The target was a Nudix hydrolase domain-containing protein from Betaproteobacteria. The site addressed by a 66-residue minibinder consisted mostly of loops, including a stretch near the target's N-terminus, with contributions from strands and helices.

Target sequence: MAKERLSSAPPPGAWAVIHCTKTDTYLLGKRSRAVNNAGAWNLFGGRIDRGEAPARALMRELAEETGLRIKPKALRRISTVRHRDAADRELHYFLLEVERELSPRLNREHSRYGWFKRRELPSRLNLPTDVAIKNGLLKKGLS

Starting binder: DDDDDRRGRRQNLNDPRNRARLRRLLRRLRLPREQLQVARDYDGGTLSEAMAILRYAAALRRARRQ

Here is the predicted structure of the unmutated complex.
């Protein structure tokens, strides 16, 4: 009744396109029952806190979700999407290139991880990953 | 704590009852089904947050028509 009249834009988010250059694969996590849309695969990342720069937010989320401690210079900003179908949410995407397929230490928000070629991505994907694909941020392999 | 567990269930979007509440709101607001995915897939979000997202989307669509 009284509180439903207030609406605000969803908080922005930052996600990492983590690409292994030697295998031409991308790192995704399978969402656990601890989060919404359990069972869907997604890029690692999450909400940007109020007053937090997108790269800092992504570094924080990567440390929490994967145990990866990434220096800011390793993240290359590749796109910011303000998508109508995402309630105009700002989605910030960064590229992290690695030379080998890393073994992340998952927190409780993800049950599994996998490295996938672009053409072999899981069929059930979370929204930020669908948006990344539609915007060409996960490129098909060179061969 | 039982109250914390009950509160968690009331807000969890993996619960089909909460998904149904979200679908009913989407239909009441006359929003396209794509907006349901946005609200449901919102990372770490609760039912309350997902409902707020739908209300924001409805307000945005109304403003764009004017």
């Amino acid at each position: 009744m009284a509180k439903e009249r207030l609406s605000s834009a969803p908080p922005p988010g930052a996600w990492a396109v983590i690409h292994c250059t030697k295998t031409d694969t991308y790192l995704l996590g399978k969402r656990s029952r601890a989060v919404n849309n359990a069972g869907a695969w997604n890029l690692f990342g999450g909400r940007i806190d109020r007053g937090e720069a997108p790269a800092r937010a992504l570094m924080r989320e990567l440390a929490e979700e994967t145990g990866l401690r990434i220096k800011p210079k390793a993240l290359r900003r590749i796109s910011t999407v303000r998508h109508r179908d995402a309630a105009d949410r700002e989605l910030h995407y960064f590229l992290l290139e690695v030379e080998r397929e890393l073994s992340p230490r998952l927190n409780r928000e993800h049950s599994r991880y996998g490295w996938f070629k672009r053409r072999e991505l899981p069929s059930r994907l979370n929204l930020p990953t669908d948006v990344a694909i539609k915007n060409g941020l996960l490129k098909k392999g060179l061969s | 704590d039982d109250d914390d567990d009950r509160r968690g269930r009331r807000q969890n979007l993996n619960d089909p009852r909460n998904r149904a509440r979200l679908r009913r709101l989407l239909r009441r607001l006359r929003l396209p089904r794509e907006q349901l995915q946005v609200a449901r897939d919102y990372d770490g979000g609760t039912l309350s947050e997902a409902m707020a997202i739908l209300r924001y989307a409805a307000a945005l669509r109304r403003a764009r028509r004017q």

Every structure and binding outcome here was predicted by a model rather than measured. Each variant was built on, and compared with, the best design so far, called the template. Throughout, substituted residues belong to the binder, and the partners they touch belong to the target.

The first variant changed Glu34 to Asn, Val38 to Ala, Ile53 to Thr and Arg64 to His. Glu34 had grazed Asp85, Val38 rested on Ala86 and Leu127, Ile53 lay on Pro10, and Arg64 formed a salt bridge with Asp88. It scored about level with the template, which was retained. Asn34 and Thr53 hydrogen-bonded to Asp85 and Arg89 respectively, perhaps offsetting the lost salt bridge and reduced hydrophobic packing.

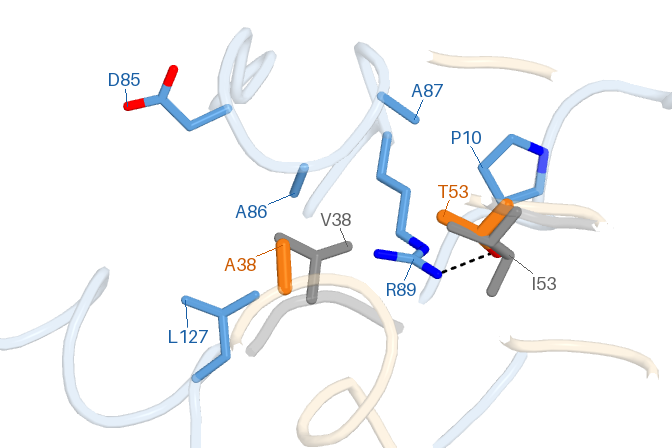
Val38 to Ala and Ile53 to Thr near target Pro10, Ala86, Arg89 and Leu127, with old side chains gray, new ones orange and target residues blue. Only one of the repeated predictions is pictured each time, with dashes for its possible hydrogen bonds; the discussion ignores those that don't recur across predictions.

Next came Leu13 to Asp, Gln35 to Glu, Gly44 to Trp and Arg64 to Lys. Leu13 had leaned on Asn36 and Arg64 paired with Asp88, while Gln35 skimmed the Asp85 loop and Gly44 brushed Arg31, Asn36 and Arg47. This variant scored far below the template and could not be placed reliably. Tryptophan's bulk or the added negative charge may have been responsible.

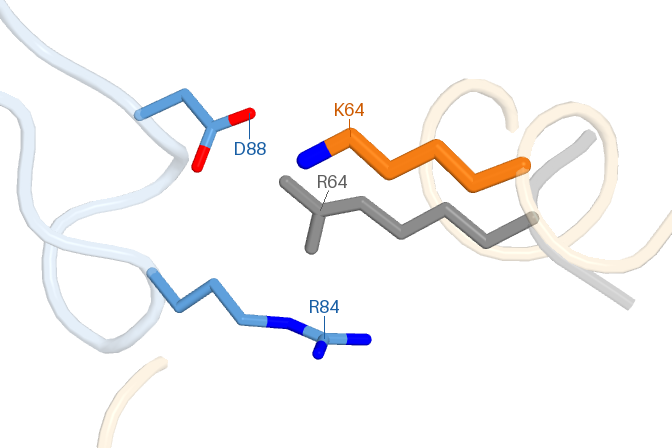
Arg64 to Lys near target Arg84 and Asp88, overlaid on the earlier pose.

Tyr42 to Leu and Asp43 to Glu altered a binder loop. Tyr42 had contacted Pro10, Pro11, Asn36, Arg47 and Arg89, and the Asp43 backbone hydrogen-bonded to Arg47. The result was expected to be a stronger binder and became the template. Leu42 kept Pro11, Asn36 and Arg47, while Glu43 added packing on Gly46 and a salt bridge to Arg89. A smaller hydrophobe beside a longer acid may have fitted better, though neither was tested alone.

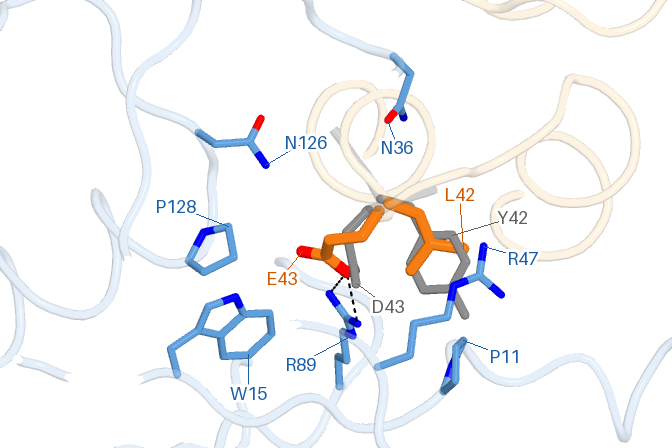
Tyr42 to Leu and Asp43 to Glu among target Pro11, Asn36, Arg47 and Arg89.

Ile53 to Lys and Arg55 to Lys replaced residues lying on Pro10 and near Arg5, respectively. A much weaker binder was expected, and no dependable pose emerged. Putting a charge against the nonpolar proline ring was a plausible cause.

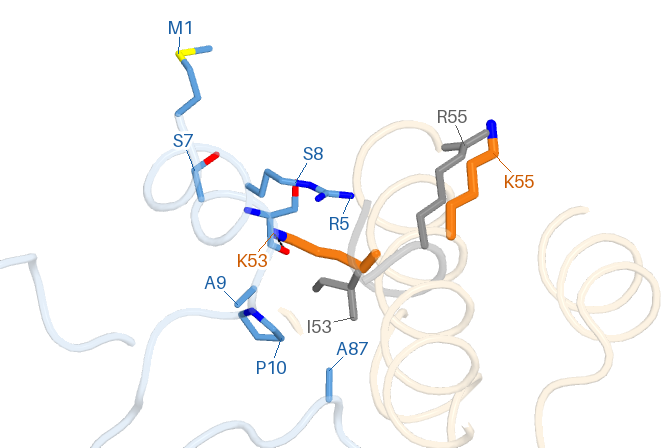
Ile53 to Lys and Arg55 to Lys near target Arg5 and Pro10.

Asp1 to Met changed a residue with no lasting target contact. It scored above the template and was carried forward. Met1 also stayed clear of the target, but binder Ala52 gained packing on Ser7 and a backbone hydrogen bond with Ser8, and binder Arg55 settled against Arg5. The contacts did not explain this distant effect.

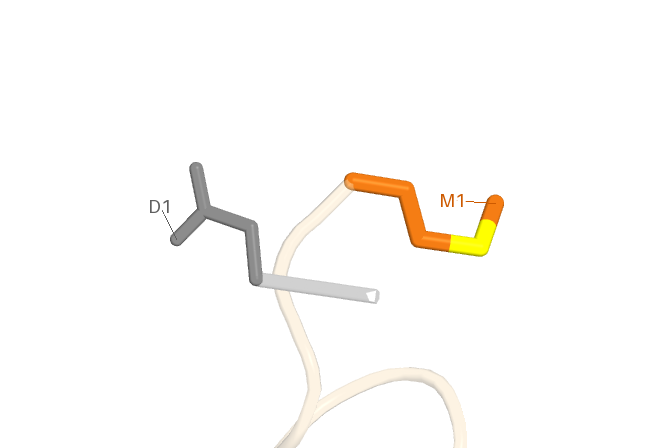
Asp1 to Met, with the old binder overlaid on the new pose and no target residue nearby.

Gly45 to Pro affected a loop residue lightly touching Asn36 and Arg47. The variant scored far below the template, with no trustworthy placement. Proline restricts the backbone and lacks an amide hydrogen, so it probably disrupted the loop's fit beside Asn36.

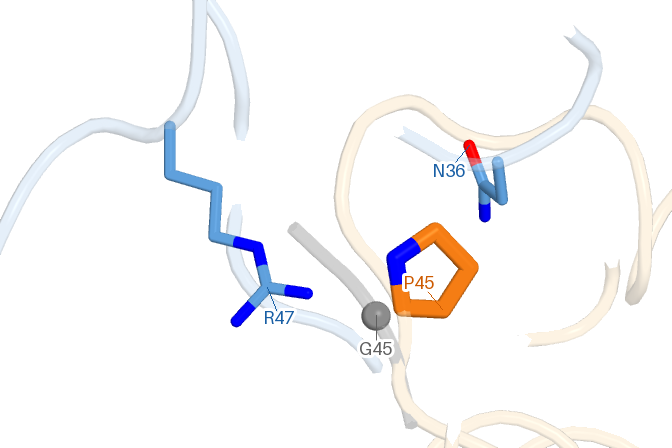
Gly45 to Pro beside target Asn36 and Arg47.

Glu34 to Ser replaced an acid that only grazed Asp85. This design was expected to bind more strongly and took over as template. Ser34 packed against Asp85, and binder Leu13 gained a backbone hydrogen bond to Asn36. A small, neutral hydroxyl likely suited the aspartate better than another negative charge.

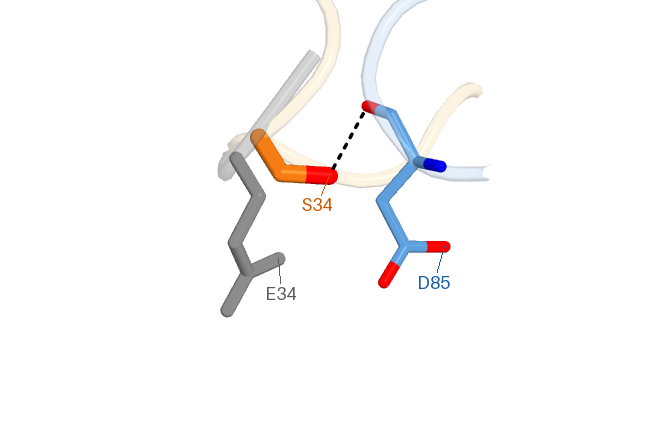
Glu34 to Ser beside target Asp85.

Gln37 to Lys came with Tyr56 to Ser. Gln37 had rested on Leu127, and Tyr56 lay across Ser8, Ala9 and Pro10. Together they scored far below the template. Lys37 hardly reached Leu127 and Ser56 retained only Ser8, suggesting that lost packing at one or both positions was costly.

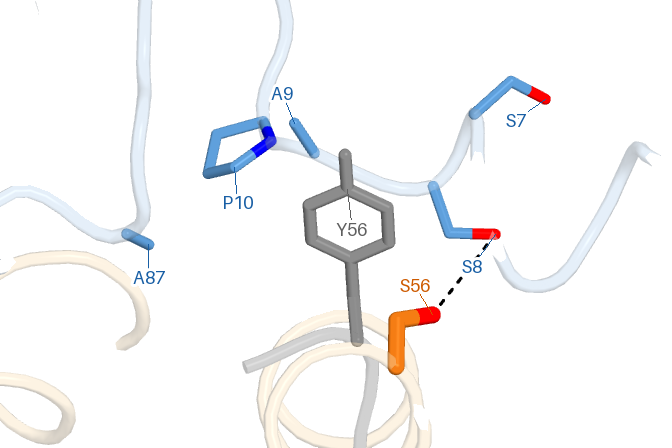
Tyr56 to Ser near target Ser8, Ala9 and Pro10.

Leu60 to Arg exchanged a side chain nestled against Ala87 and Asp88. The variant was expected to be a weaker binder. Arg60 formed a salt bridge with Asp88, which apparently did not repay the loss of leucine's packing.

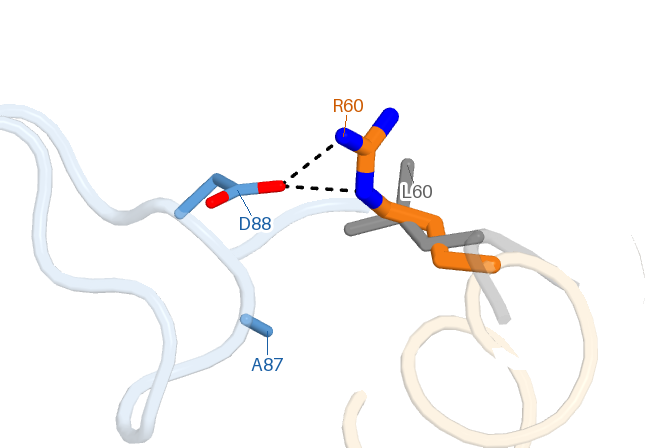
Leu60 to Arg beside target Ala87 and Asp88.

Arg6 to Pro and Ser34 to Ala involved a helical residue without a stable partner and the serine against Asp85. The pair scored below the template. Ala34 still met Asp85, but binder Leu13 lost its hydrogen bond to Asn36. Either the missing hydroxyl or proline in a helix could have mattered.

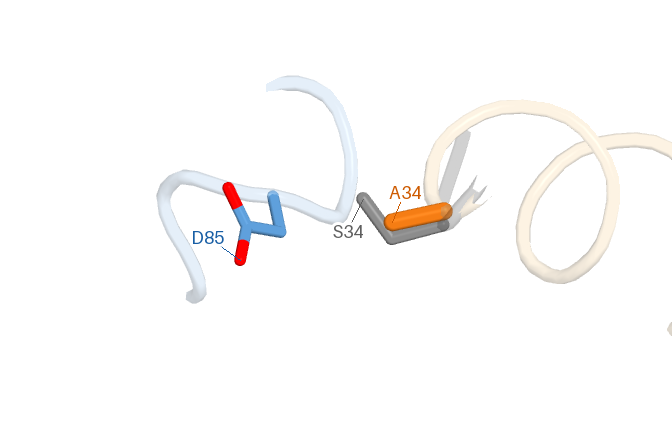
Ser34 to Ala beside target Asp85.

Ser34 to Ala was then made alone, at the same Asp85 contact. It scored below the template too. Ala34 scarcely reached Asp85, and binder Leu13 again lost its hydrogen bond. Serine's advantage therefore seemed to involve its hydroxyl, beyond being small and uncharged.

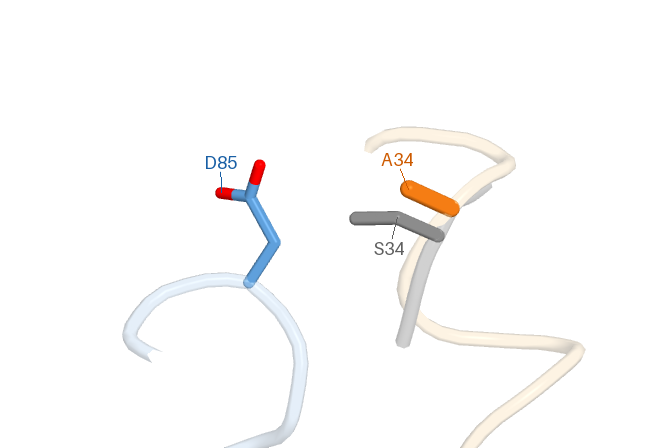
Ser34 to Ala alone, with target Asp85.

Another variant combined Arg40 to Met, Leu42 to Tyr, Glu43 to Asp and Tyr56 to Arg. Arg40 had skimmed Asn36 and Asn37, Leu42 met Pro11 and Asn36, Glu43 engaged Gly46, Arg47 and Arg89, and Tyr56 covered Ser8 through Pro10. It was expected to be a far weaker binder. Asp43 kept the Arg89 salt bridge, while Arg56 hydrogen-bonded to the Ser7 and Ala87 backbones but left Pro10. Losing the ring at 56, undoing the earlier loop substitutions, or both might account for the drop.

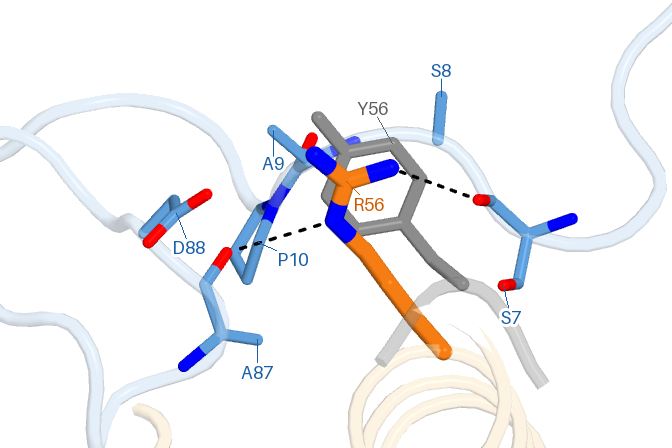
Tyr56 to Arg near target Ser7, Pro10 and Ala87.

Arg40 to Met was also paired with Met51 to Ile. Arg40 had lain at the fringe of Asn36 and Asn37, and Met51 had no consistent partner. This variant scored below the template. Neither position changed its contacts, although binder Leu13 and Asn14 lost hydrogen bonds to Asn36 and Ala38 respectively. The cause remained unclear.

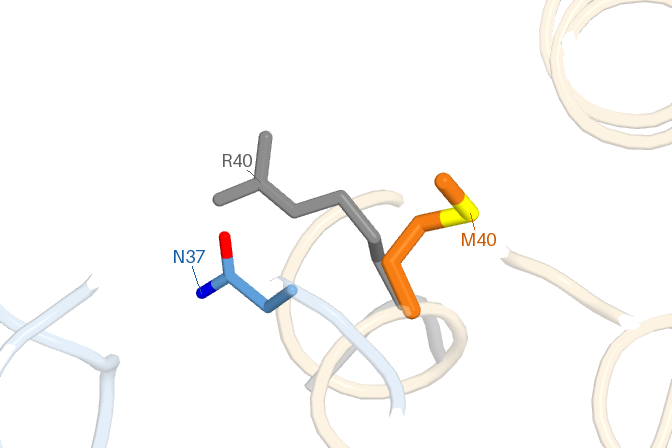
Arg40 to Met near target Asn37.

Gln37 to Glu turned the amide resting on Leu127 into an acid. Weaker binding was expected. Glu37 made only glancing contact, plausibly because a carboxylate prefers water to a leucine surface.

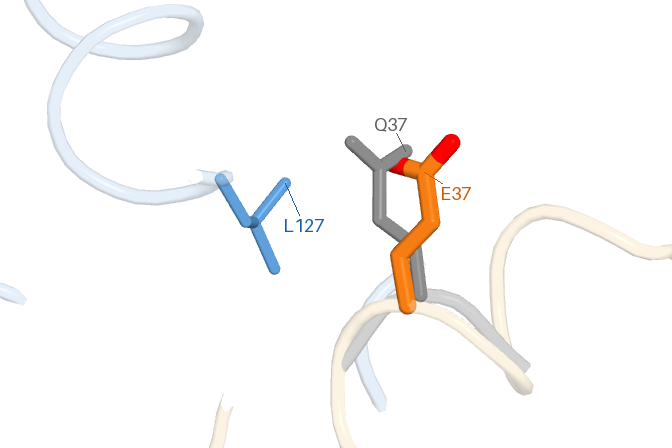
Gln37 to Glu beside target Leu127.

Asp41 to Ala, Gly45 to Ala, Arg55 to Asn and Leu60 to Lys came together. Asp41 had hydrogen-bonded with Arg31, Asn37 and Leu127, and Gly45 with Asn36, while Arg55 lay against Arg5 and Ser7, and Leu60 against Ala87 and Asp88. The combination scored far below the template and gave no credible pose. Disrupting the Asp41 network was one likely contributor, though it was not isolated.

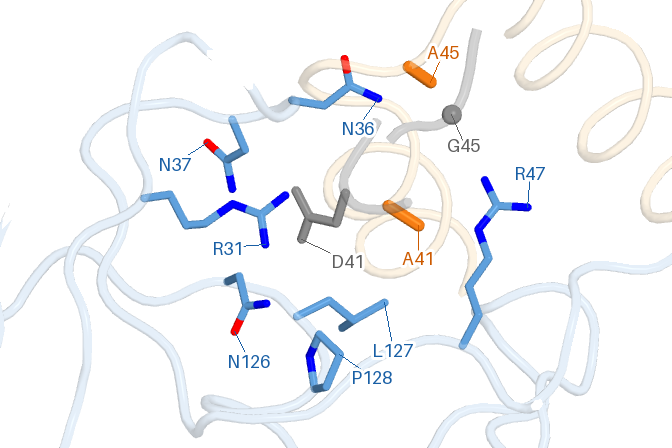
Asp41 to Ala and Gly45 to Ala near target Arg31, Asn36, Asn37 and Leu127, overlaid on the earlier pose.

Then came Gln35 to Val, Val38 to Met, Arg40 to Met and Gly44 to Gln. Gln35 had hydrogen-bonded to the Asp85 and Ala87 backbones, Val38 touched Ala86, Arg89 and Leu127, and Arg40 and Gly44 brushed Asn36. This variant scored above the template and replaced it. Met38 kept valine's partners and also reached Pro10, while the other new residues made only light contact. Binder Glu43 shifted from Gly46 and Arg47 to Val35 and Asn36. Fuller packing or the rearranged loop may have helped, but no single substitution could be credited.

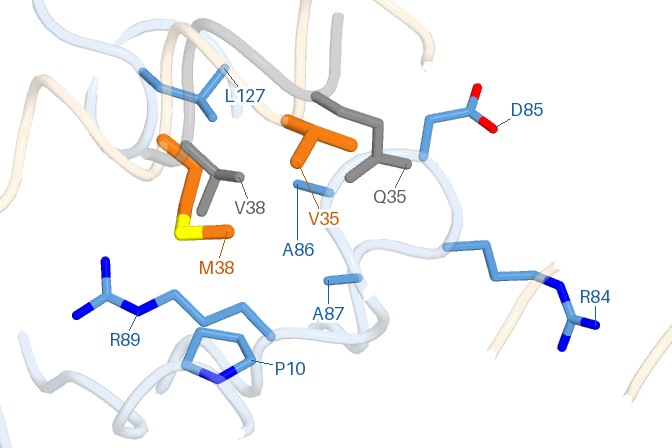
Val38 to Met and Gln35 to Val among target Pro10, Asp85, Ala86, Arg89 and Leu127.

That design was the best overall. It scored far above the start, and its interface was predicted with confidence.

Final binder: MDDDDRRGRRQNLNDPRNRARLRRLLRRLRLPRSVLQMAMDLEQGTLSEAMAILRYAAALRRARRQ

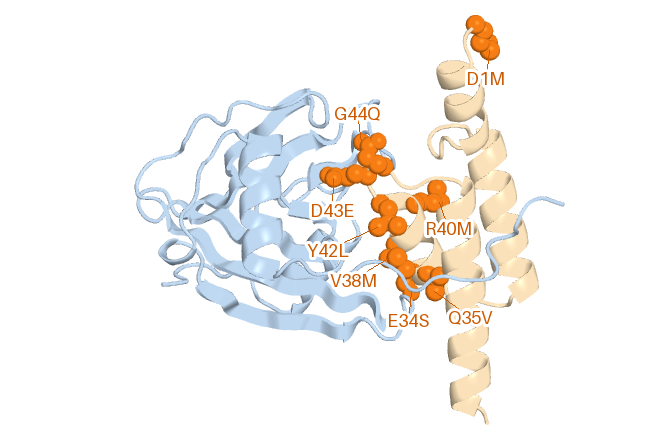
The final complex, with the target pale blue, the binder pale orange and side chains differing from the start as orange spheres.

The predictions favored a binder with nonpolar side chains over the target's Pro10, Pro11, Ala86, Ala87 and Leu127, supplied here by Met38, Leu42, Ile53, Leu60 and the aromatic Tyr56. They preferred a small hydroxyl at binder position 34 beside target Asp85, and neutral glutamine over glutamate at 37. Binder Asn14, Asp41 and the backbone of the following loop hydrogen-bonded along target Arg31 to Asn37, while binder Asp41, Glu49 and Arg64 formed salt bridges with target Arg31, Arg47 and Asp88 respectively.

On the binder, the predictions disfavored alanine at 34, glutamate at 37, arginine at 60 and especially proline at 45. With less certainty, because these came in combinations, they also argued against putting a charge at 53, replacing the ring at 56 or removing the acid at 41.